# A Nanobody on a DUF2267 Domain, Substitution by Substitution

The target was a DUF2267 domain-containing protein from Actinomycetota; the sequence shown may be one domain of it. DUF means "domain of unknown function".

Target sequence: MRYQELLDEVRRAGVPEPVEVTVSAVLTALGEELPSGTAGYLAPNLPTEVGSRVRRRRPSDDEGAHMDRSRFLYRVAQRGGCEPDEAGERVRTVLTAVAHGVPDAVMVDVAVAVPEDLLDLIPAPPGRI

The site lay near the target's C-terminal end. Helical residues Val108 to Val112 and Glu116 to Asp120 offered greasy surface beside acidic side chains, and a loop tail ran from Ile122 to Ile129. Arg92 and Arg69 added positive charge nearby.

The binder was a nanobody, numbered sequentially along its chain.

Starting design: EVQLVESGGGLVQAGGSLRLSCAASGSIGSVRLSRWYRQAPGKQRELVASITSGGRITYVDSVKGRFTISRDNAENTLYLQMNSLKPEDTAVYYCWDLYSGSIPSDYWGQGTQVTVSS

Predicted structure:
């Protein structure tokens, strides 16, 4: 997918400028919650400008811990410069734009790999249209 | 292969109730997430409700307190109880399942029409 198309969709959905910051904040936080295999599958399908964001790894001492949805949204809010209660809609907006531009199988793999507490933030693959 | 078949749609007066069912058949894997979506004429498909395998439930604000999502795992059937129906609830309702396992997969149903008359 093209970087400007991703940004334009996020901008069109009402995310304040600079939308690049919001996109980066969401993808960095998501990458921290994905297994390395899933991150490696997602990243090549993203624009080059942001593909490295999803490869970012948390330290290895994070095994076995479930991500608290509130802590995830707090990290998005901190990186994105918004309030935590705004972060959920920003996550959904960015990931919806990503889902429109990547193969459905990629989004299926993301959805099965994220912690259950984050599942409501993950869009269904569009399927068709 | 999994097939999802919705039923229970129809025409109902405002204030009425309907119960939608979504039966899954075929080579059913481990369900991770189930959702109801709806699409009104000329609008984009929107999330209505979701339920995870762990029982975490979410609703869109416009249906909270009126709709209830549930799942019978023994029967592989997803439900949506719709009470206090409004004309703005008129849409085609779709179920969606996400299955985990060695070959993750998702499936959409073909939809069932709900029409709420004033």
């Amino acid at each position: 997918m093209r970087y400007q198309e991703l940004l334009d969709e996020v901008r069109r959905a009402g995310v304040p400028e600079p939308v690049e910051v919001t996109v980066s904040a969401v993808l960095t936080a998501l990458g921290e919650e994905l297994p390395s295999g899933t991150a490696g599958y997602l990243a090549p399908n993203l624009p080059t400008e942001v593909g490295s964001r999803v490869r970012r790894r948390r330290p290895s001492d994070d095994e076995g811990a479930h991500m608290d949805r509130s802590r995830f949204l707090y990290r998005v809010a901190q990186r994105g410069g918004c309030e935590p209660d705004e972060a959920g809609e920003r996550v959904r907006t960015v990931l919806t734009a990503v889902a429109h531009g990547v193969p459905d199988a990629v989004m299926v793999d993301v959805a099965v790999a994220v912690p259950e507490d984050l599942l409501d933030l993950i869009p269904a693959p569009p399927g068709r249209i | 292969e999994v097939q999802l078949v919705e039923s229970g749609g129809g025409l109902v007066q405002a204030g009425g109730s309907l119960r939608l069912s979504c039966a899954a058949s075929g080579s059913i894997g481990s369900v991770r997430l189930s959702r109801w979506y709806r699409q009104a004429p000329g609008k984009q498909r929107e999330l209505v409700a979701s339920i995870t395998s762990g029982g975490r439930i979410t609703y869109v604000d416009s249906v909270k307190g009126r709709f209830t999502i549930s799942r019978d795992n023994a029967e592989n059937t997803l439900y949506l109880q719709m009470n206090s129906l409004k004309p703005e609830d008129t849409a085609v309702y779709y179920c969606w399942d996400l299955y985990s396992g060695s070959i993750p997969s998702d499936y959409w149903g073909q939809g069932t029409q709900v029409t709420v008359s004033s």

In the starting model, the binder's Arg32 and Arg35 (CDR1) used their side chains to hydrogen-bond to target backbone. CDR2 faced Glu116 and Asp120, while Trp96 and Leu98 (CDR3) covered hydrophobic surface. Every structure and outcome below was calculated, not measured, so whether any of these designs really binds is unknown.

Each round altered the working design, meaning the best so far, and was compared with it.

## Round 1

The substitutions were p.Arg32Phe/p.Ser53Asn/p.Gly54Ser/p.Pro104Leu. Predicted affinity was far lower, and the working design stayed as it was. Arg32 had hydrogen-bonded to the backbone of target Ala111, Val112 and Val114. Gly54 had offered Glu116 a backbone hydrogen bond, Ser53 had lightly touched the same residue, and Pro104 (CDR3) had rested on Val112. The variant's model gave no trustworthy placement, so no new contacts could be read. Phenylalanine cannot replace arginine's side-chain hydrogen bonds, which may have contributed, but four changes came together.

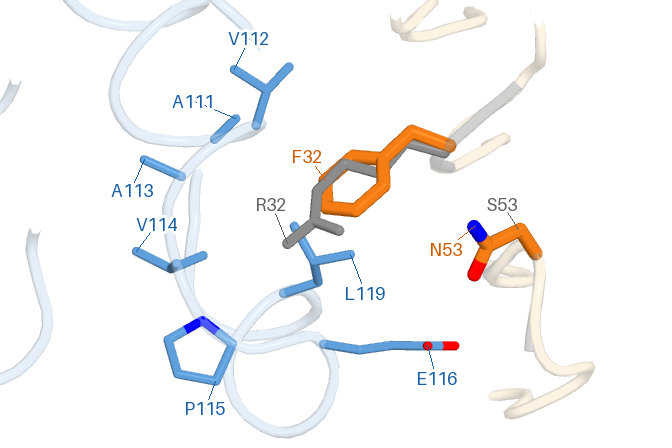
Close-up of p.Arg32Phe/p.Ser53Asn, old side chains gray, new ones orange and target residues blue, with the variant laid onto the earlier pose near Ala111, Val112, Val114, Glu116 and Leu119. Only one of the repeated predictions is pictured each time, with dashes for its possible hydrogen bonds; the discussion ignores those that don't recur across predictions.

## Round 2

One substitution, p.Asp106Glu, was made in CDR3. Predicted affinity was lower, so Asp106 was kept. Aspartate had packed against target Val108 and Pro125, and glutamate did the same. The difference was that the new side chain came close to the target's Asp104, which is also acidic. Repulsion between like charges probably explains the drop.

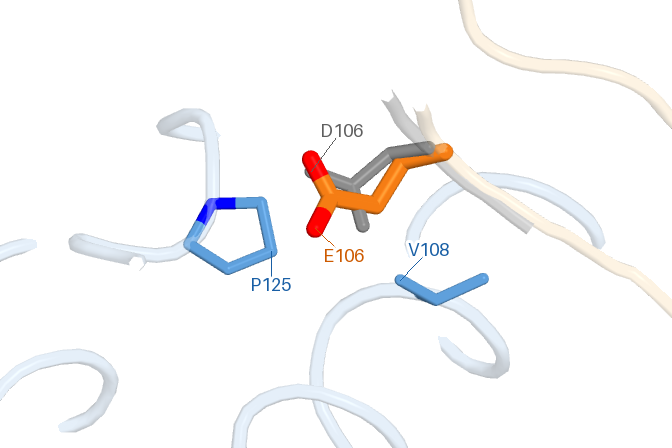
Close-up of p.Asp106Glu with target residues Val108 and Pro125.

## Round 3

This round combined p.Arg32Lys/p.Gly55Asp/p.Pro104Ile/p.Ser105Asn. Predicted affinity was far lower; nothing was carried forward. Before the change, Arg32 held three target backbone positions and Pro104 covered Val112, while Gly55 and Ser105 made only slight contact with Glu116 and Val108. Afterwards the model could not place the binder reliably. Asp55 put a negative charge near acidic Glu116, a plausible handicap, though the round could not separate it from the other three.

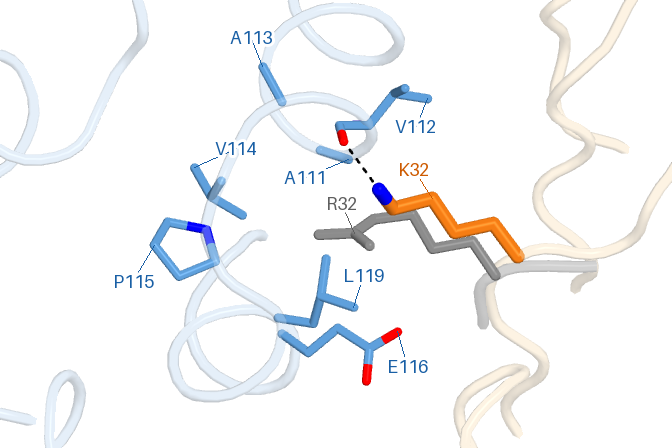
Close-up of p.Arg32Lys with target residues Ala111, Val112, Val114, Glu116 and Leu119.

## Round 4

Next came p.Arg32Pro/p.Ser53Leu/p.Leu98Phe/p.Ser100Gly. Far lower predicted affinity was the result, and the working design was unchanged. Leu98 had covered target Ala111 and Val112, Ser100 had sat against Val112, and Ser53 had made minor contact with Glu116. None of these could be traced in the variant, whose pose was unreliable. Proline has no side chain able to replace Arg32's hydrogen bonds, one possible reason among four simultaneous changes.

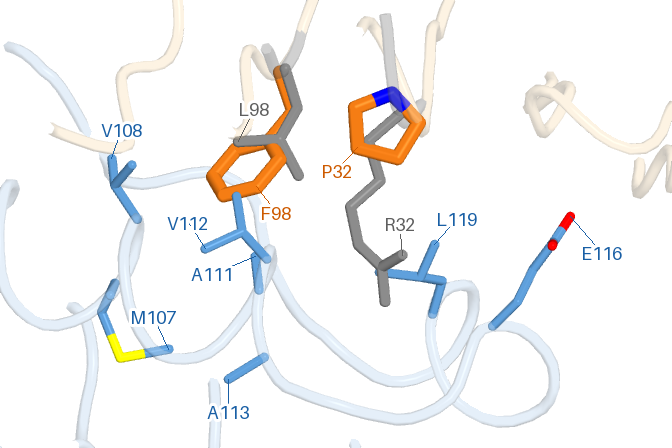
Close-up of p.Arg32Pro/p.Leu98Phe, the variant laid onto the earlier pose, with target residues including Val108, Ala111, Val112 and Leu119.

## Round 5

The substitutions were p.Gly54Glu/p.Arg56Phe/p.Leu98Gly/p.Ser100Asp. Again predicted affinity was far lower, and the earlier residues stayed. In CDR2, Arg56 had formed a salt bridge with target Asp120 while sitting close to like-charged Arg69. In CDR3, Leu98 had supplied greasy contact with Ala111 and Val112, and Ser100 had added to it. No dependable pose emerged. The set introduced two acids and removed an arginine opposite an acidic patch, so unfavorable charge was a reasonable suspect.

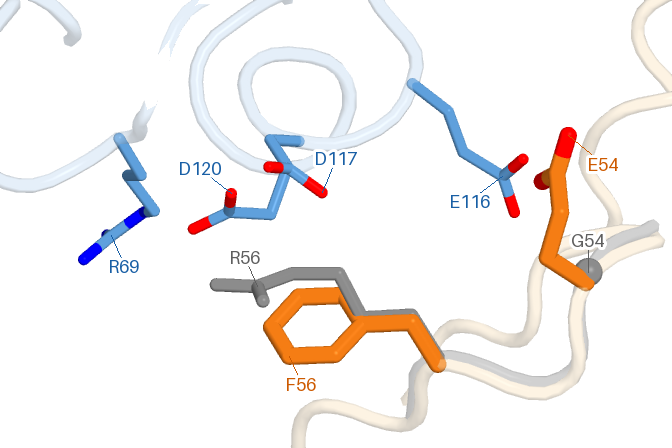
Close-up of p.Arg56Phe/p.Gly54Glu, the variant laid onto the earlier pose, with target residues Arg69, Glu116, Asp117 and Asp120.

## Round 6

Here the group was p.Leu33Ile/p.Arg35Ala/p.Thr52Ser/p.Thr58Ser. Predicted affinity was higher, and all four substitutions entered the working design. Ile33 still packed on target Leu119 and now reached Asp120. Ser52 kept threonine's hydrogen bond and packing with Glu116. Ser58 stayed against Asp120 and gained hydrogen bonds to Arg92 and Asp120. Ala35 gave up arginine's hydrogen bonds to the backbone of Leu119 and Ile122, while unchanged Tyr37, in the framework, gained one to the backbone of Ala124. The new polar contacts may have outweighed the lost ones, but the round could not say which substitution mattered most.

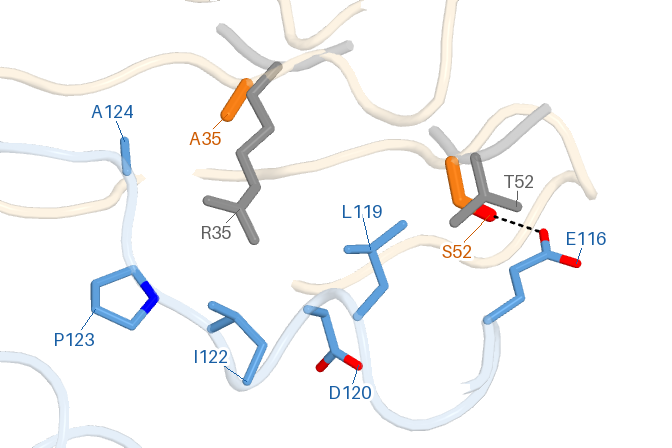
Close-up of p.Thr52Ser/p.Arg35Ala with target residues Glu116, Leu119, Asp120, Ile122 and Ala124.

## Round 7

On that new background, p.Arg32Tyr/p.Ser50Asn/p.Gly55Pro/p.Ser58Tyr was tried. Predicted affinity was far lower, so none was retained. Arg32 had been bonding to the backbone of target Ala111 and Val114, and Ser58 to Arg92 and Asp120; Ser50 and Gly55 were marginal contacts. The variant produced no pose worth interpreting. Proline at 55 restricts the backbone of CDR2, which may have hurt, but its share is unknown.

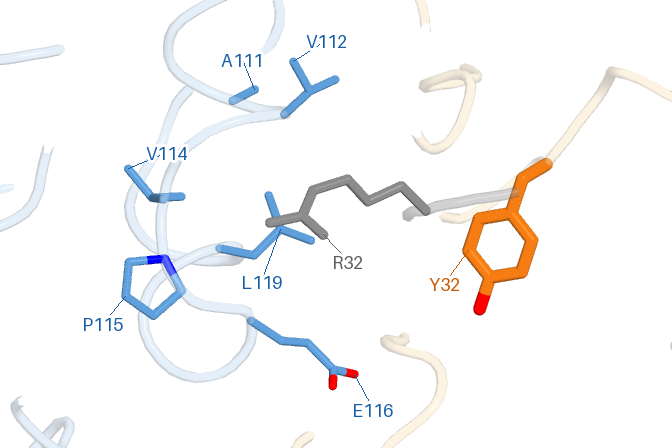
Close-up of p.Arg32Tyr, the variant laid onto the earlier pose, with target residues Ala111, Val112, Val114, Glu116 and Leu119.

## Round 8

The round tested p.Arg32Lys/p.Ser52Thr/p.Gly54Ser/p.Ser58Asn. Predicted affinity was lower, and the working design held. This time the contacts were readable. Lys32 still packed on target Val112 and Leu119 but hydrogen-bonded only to the backbone of Val112, where arginine had reached Ala111 and Val114. Thr52 behaved like serine against Glu116, and Ser54 still hydrogen-bonded there. Asn58 kept Asp120 but lost its hydrogen bond to Arg92. This thinner set of polar contacts probably contributed, without singling out one substitution.

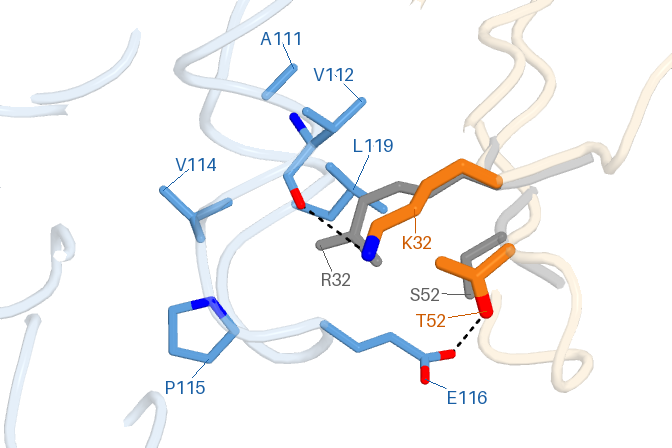
Close-up of p.Arg32Lys/p.Ser52Thr with target residues Ala111, Val112, Val114, Glu116 and Leu119.

## Round 9

A single CDR2 substitution followed: p.Gly54Asn. Predicted affinity was lower; glycine stayed. Asn54 preserved the backbone hydrogen bond to target Glu116 and added packing there, and neighboring Ser53 gained a hydrogen bond to it. In exchange, Ser52 lost both its hydrogen bond and its packing with Glu116, and Arg56 lost contact with Asp117. The bulkier side chain probably disturbed its neighbors more than it helped.

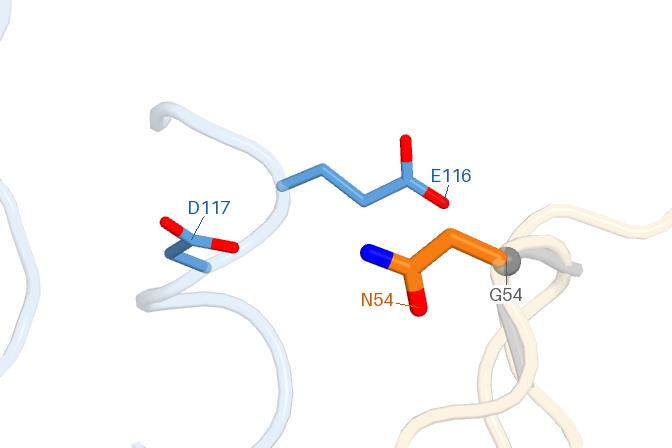
Close-up of p.Gly54Asn with target residues Glu116 and Asp117.

## Round 10

The same position then received p.Gly54Ala. Predicted affinity was essentially unchanged, and the substitution was not carried forward. Ala54 packed on target Glu116 but no longer made glycine's backbone hydrogen bond to it, and Arg56 again lost its contact with Asp117. The small methyl group's packing may have roughly balanced those losses.

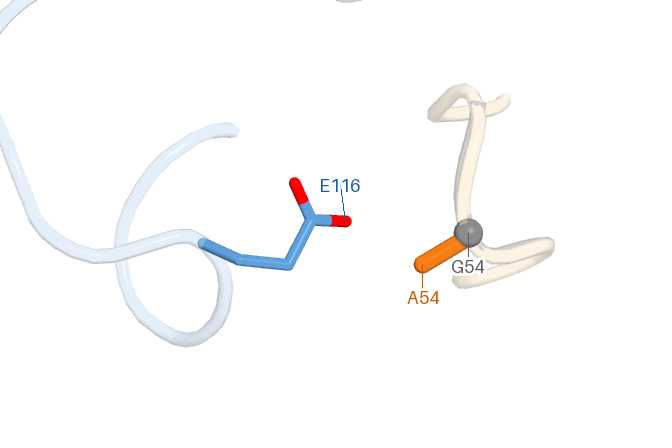
Close-up of p.Gly54Ala with target residue Glu116.

## Round 11

This round brought p.Ser50Val/p.Ser53Asn/p.Arg56Tyr/p.Tyr99Leu. Predicted affinity was far lower, leaving the working design intact. Arg56 had touched target Asp117 while lying near like-charged Arg69. The other three had contributed little: Ser50 near Asp120, Ser53 near Glu116, and Tyr99 (CDR3) near Val112. With no reliable pose for the variant, these modest starting contacts did not explain so large a fall, nor could any one substitution be blamed.

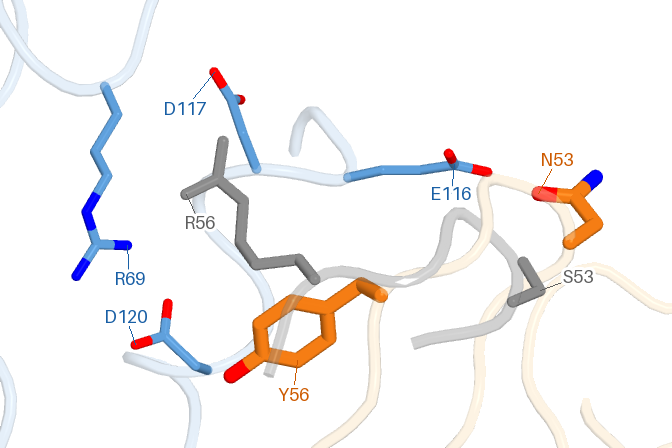
Close-up of p.Arg56Tyr/p.Ser53Asn with target residues Arg69, Glu116, Asp117 and Asp120.

## Round 12

The set was p.Ile33His/p.Ser52Arg/p.Trp96Met/p.Leu98Tyr. Predicted affinity was far lower, and all four original residues remained. Three of them had provided much of the hydrophobic contact: Ile33 on target Leu119, Trp96 on Ala124 and Pro125, and Leu98 on Ala111 and Val112. Ser52 had bonded to Glu116. The variant settled into no believable arrangement. Placing more polar side chains at 33 and 98 probably suited this greasy surface poorly, though the effects were not separated.

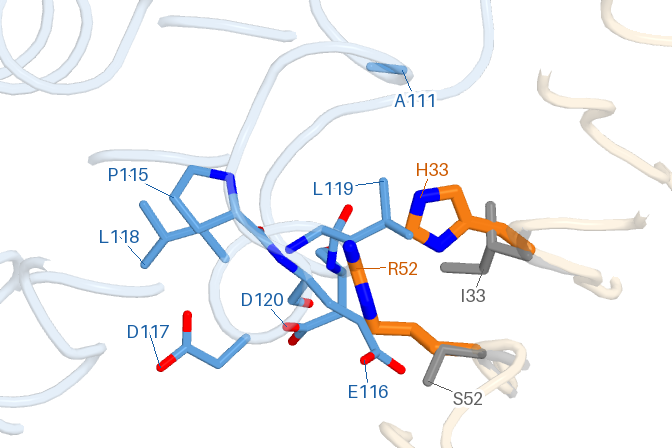
Close-up of p.Ser52Arg/p.Ile33His, the variant laid onto the earlier pose, with target residues including Ala111, Glu116, Leu119 and Asp120.

## Round 13

Then came p.Gly54Ala/p.Ser58Gln/p.Tyr99Arg/p.Asp106Gly. Predicted affinity was far lower, and nothing was adopted. The binder shifted on the target. Gln58 only grazed Pro123 and Ala124, whereas Ser58 had hydrogen-bonded to Arg92 and Asp120. Gly106 lost aspartate's packing on Val108 and Pro125, Ala54 and Arg99 found no steady partner, and Ser52 lost its hydrogen bond to Glu116. Tyr37 and Leu47 gained contacts along the tail, from Pro125 to Gly127, but these apparently did not compensate.

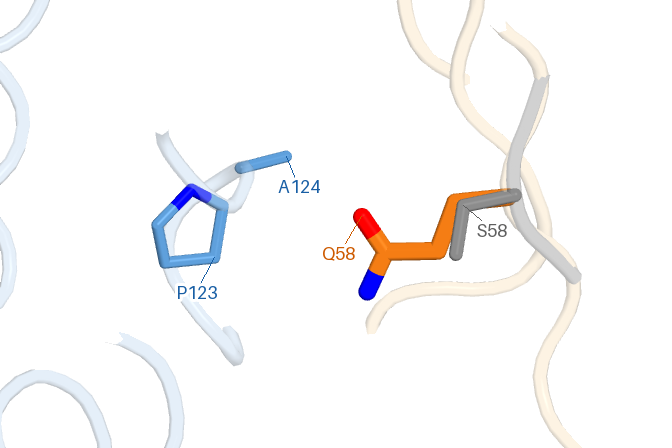
Close-up of p.Ser58Gln, the old binder laid onto the new pose, with target residues Pro123 and Ala124.

## Round 14

The substitutions were p.Ser52Arg/p.Arg56Asn/p.Ser58Thr/p.Ser105Tyr. Predicted affinity was far lower, so the working design stood. Ser52 and Ser58 had been hydrogen-bonding to target Glu116 and to Arg92 and Asp120, respectively; Arg56 had touched Asp117, and Ser105 had only brushed Val108. Arg52 might have looked attractive beside acidic Glu116, but the model offered no secure pose. The available contacts did not explain the failure.

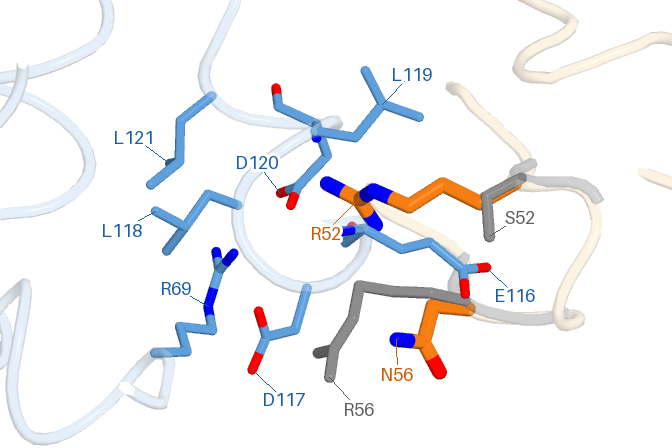
Close-up of p.Ser52Arg/p.Arg56Asn, the variant laid onto the earlier pose, with target residues including Arg69, Glu116, Asp117 and Asp120.

## Round 15

Now p.Arg56Tyr was tested alone. Predicted affinity was higher, and Tyr56 joined the working design. Arginine had sat near target Arg69, like charge facing like, with packing on Asp117. Tyrosine instead packed on Arg92 and Asp120. The pose shifted: Tyr37 exchanged Ala124 for Pro126 and Gly127, with a hydrogen bond to the backbone of Pro125, while Ser52 lost its hydrogen bond to Glu116. Removing the charge clash while adding an aromatic surface probably helped. The same substitution had been part of Round 11's group, so its partners there were the likelier problem.

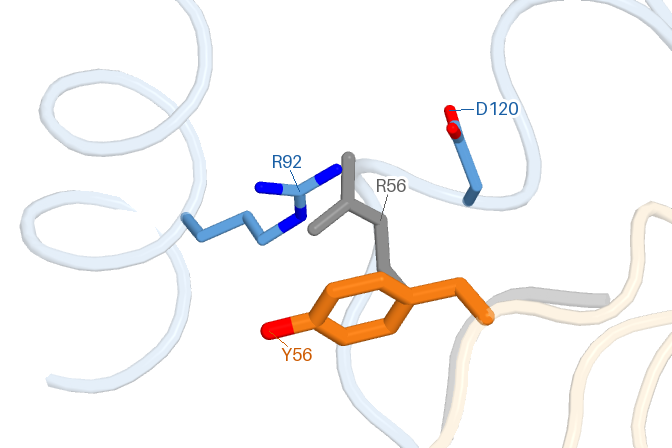
Close-up of p.Arg56Tyr, the old binder laid onto the new pose, with target residues Arg92 and Asp120.

## Round 16

The single substitution was p.Ala35Gly. Predicted affinity was far lower, and Ala35 was kept. Alanine had made only slight contact with target Ala124, and the glycine variant yielded no dependable pose. That small contact cannot account for the size of the drop. Glycine's extra backbone freedom may have unsettled CDR1, but this remains an inference.

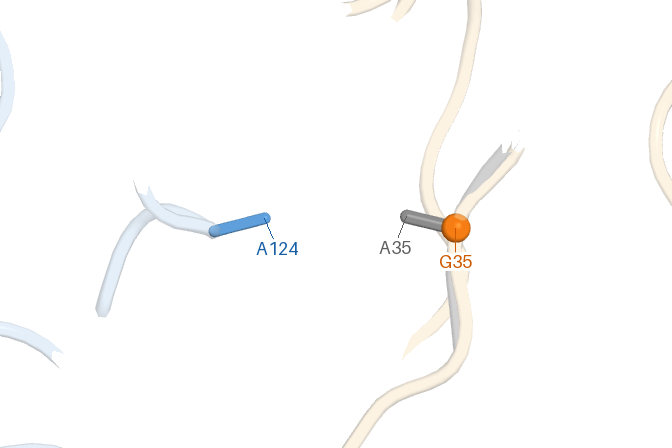
Close-up of p.Ala35Gly, the variant laid onto the earlier pose, with target residue Ala124.

## Round 17

Another lone CDR1 substitution, p.Ile33Phe, was tried. Predicted affinity was lower, so isoleucine remained. On paper the contacts grew: Phe33 packed on target Ala111, Leu119 and Ile122, where Ile33 had packed on Leu119 alone. Arg32 gained a salt bridge with Glu116, and Ser53 a hydrogen bond to it. The listed contacts therefore did not explain the result; a longer contact list was not a better prediction.

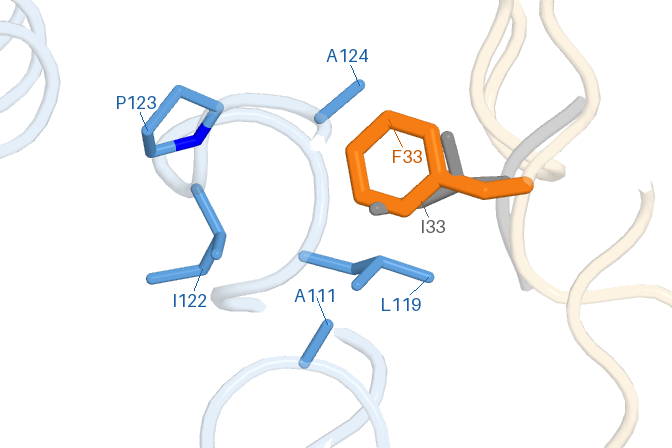
Close-up of p.Ile33Phe with target residues Ala111, Leu119, Ile122, Pro123 and Ala124.

## Round 18

The group was p.Arg32Ser/p.Ile33Phe/p.Leu98Ile/p.Asp106Tyr. Predicted affinity was far lower, and the working design was retained. Arg32 had hydrogen-bonded to the backbone of target Ala111, Val112 and Val114; Leu98 had packed on Ala111 and Val112; Asp106 had made slight contact with Val108. No reliable pose replaced them. Serine is much shorter than arginine and uncharged, so losing Arg32's reach may have mattered, alongside the Phe33 change that had already lowered the prediction by itself.

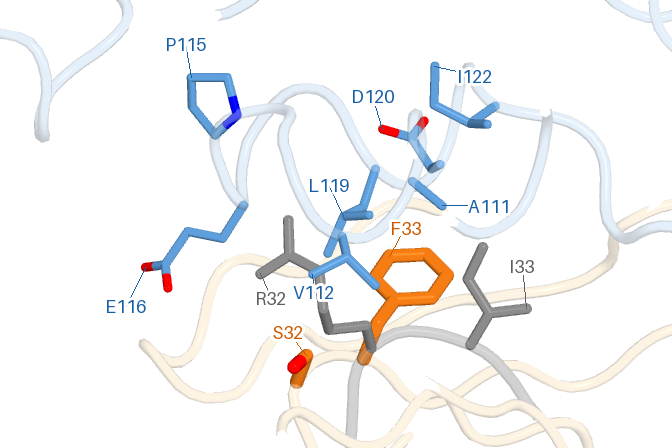
Close-up of p.Arg32Ser/p.Ile33Phe with target residues including Ala111, Val112, Glu116, Leu119 and Ile122.

## The final design

The overall best was the working design from Round 15, carrying p.Leu33Ile/p.Arg35Ala/p.Thr52Ser/p.Arg56Tyr/p.Thr58Ser relative to the start. Its predicted affinity was far higher than the starting design's, and its modelled pose was confident.

Final design: EVQLVESGGGLVQAGGSLRLSCAASGSIGSVRISAWYRQAPGKQRELVASISSGGYISYVDSVKGRFTISRDNAENTLYLQMNSLKPEDTAVYYCWDLYSGSIPSDYWGQGTQVTVSS

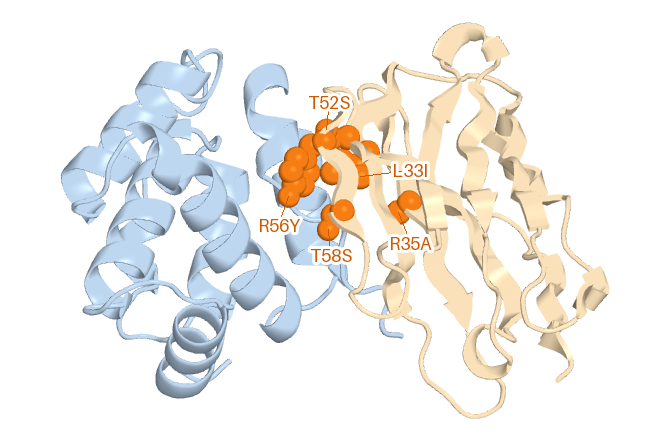
The whole final complex, target pale blue and binder pale orange, with side chains that differ from the start shown as orange spheres.

## What this target wants from a binder

The predictions favored a long, hydrogen-bonding arginine at 32, reaching the backbone of target Ala111, Val112 and Val114. Every group replacing it scored lower, though it was never tested alone. Beside it, position 33 favored a compact aliphatic side chain against Leu119: phenylalanine alone lowered the prediction. Position 35 favored alanine over glycine; alanine's advantage over arginine was never isolated.

In CDR2, the clearest lesson was tyrosine at 56, packing on Arg92 and Asp120 and avoiding arginine's proximity to Arg69. Small residues suited 54, where alanine matched glycine but asparagine did worse. Serine at 52 and 58 belonged to a successful group, so their individual value is uncertain; arginine at 52 appeared only in groups that fared far worse.

In CDR3, Trp96 on Pro125 and Leu98 on Ala111 and Val112 supplied hydrophobic contact, and every group altering either fared far worse. Asp106 was better not lengthened to glutamate near target Asp104. Framework residues Tyr37, Arg45 and Leu47 met the tail from Ala124 to Ile129 in the final model, but were never varied.

The predictions therefore favor keeping Arg32 and the hydrophobic anchors, using a neutral aromatic at 56, and avoiding extra acidic charge near the target's acids, bulk at 54 and glycine at 35. Single substitutions gave the clearest lessons; grouped failures leave the individual causes open.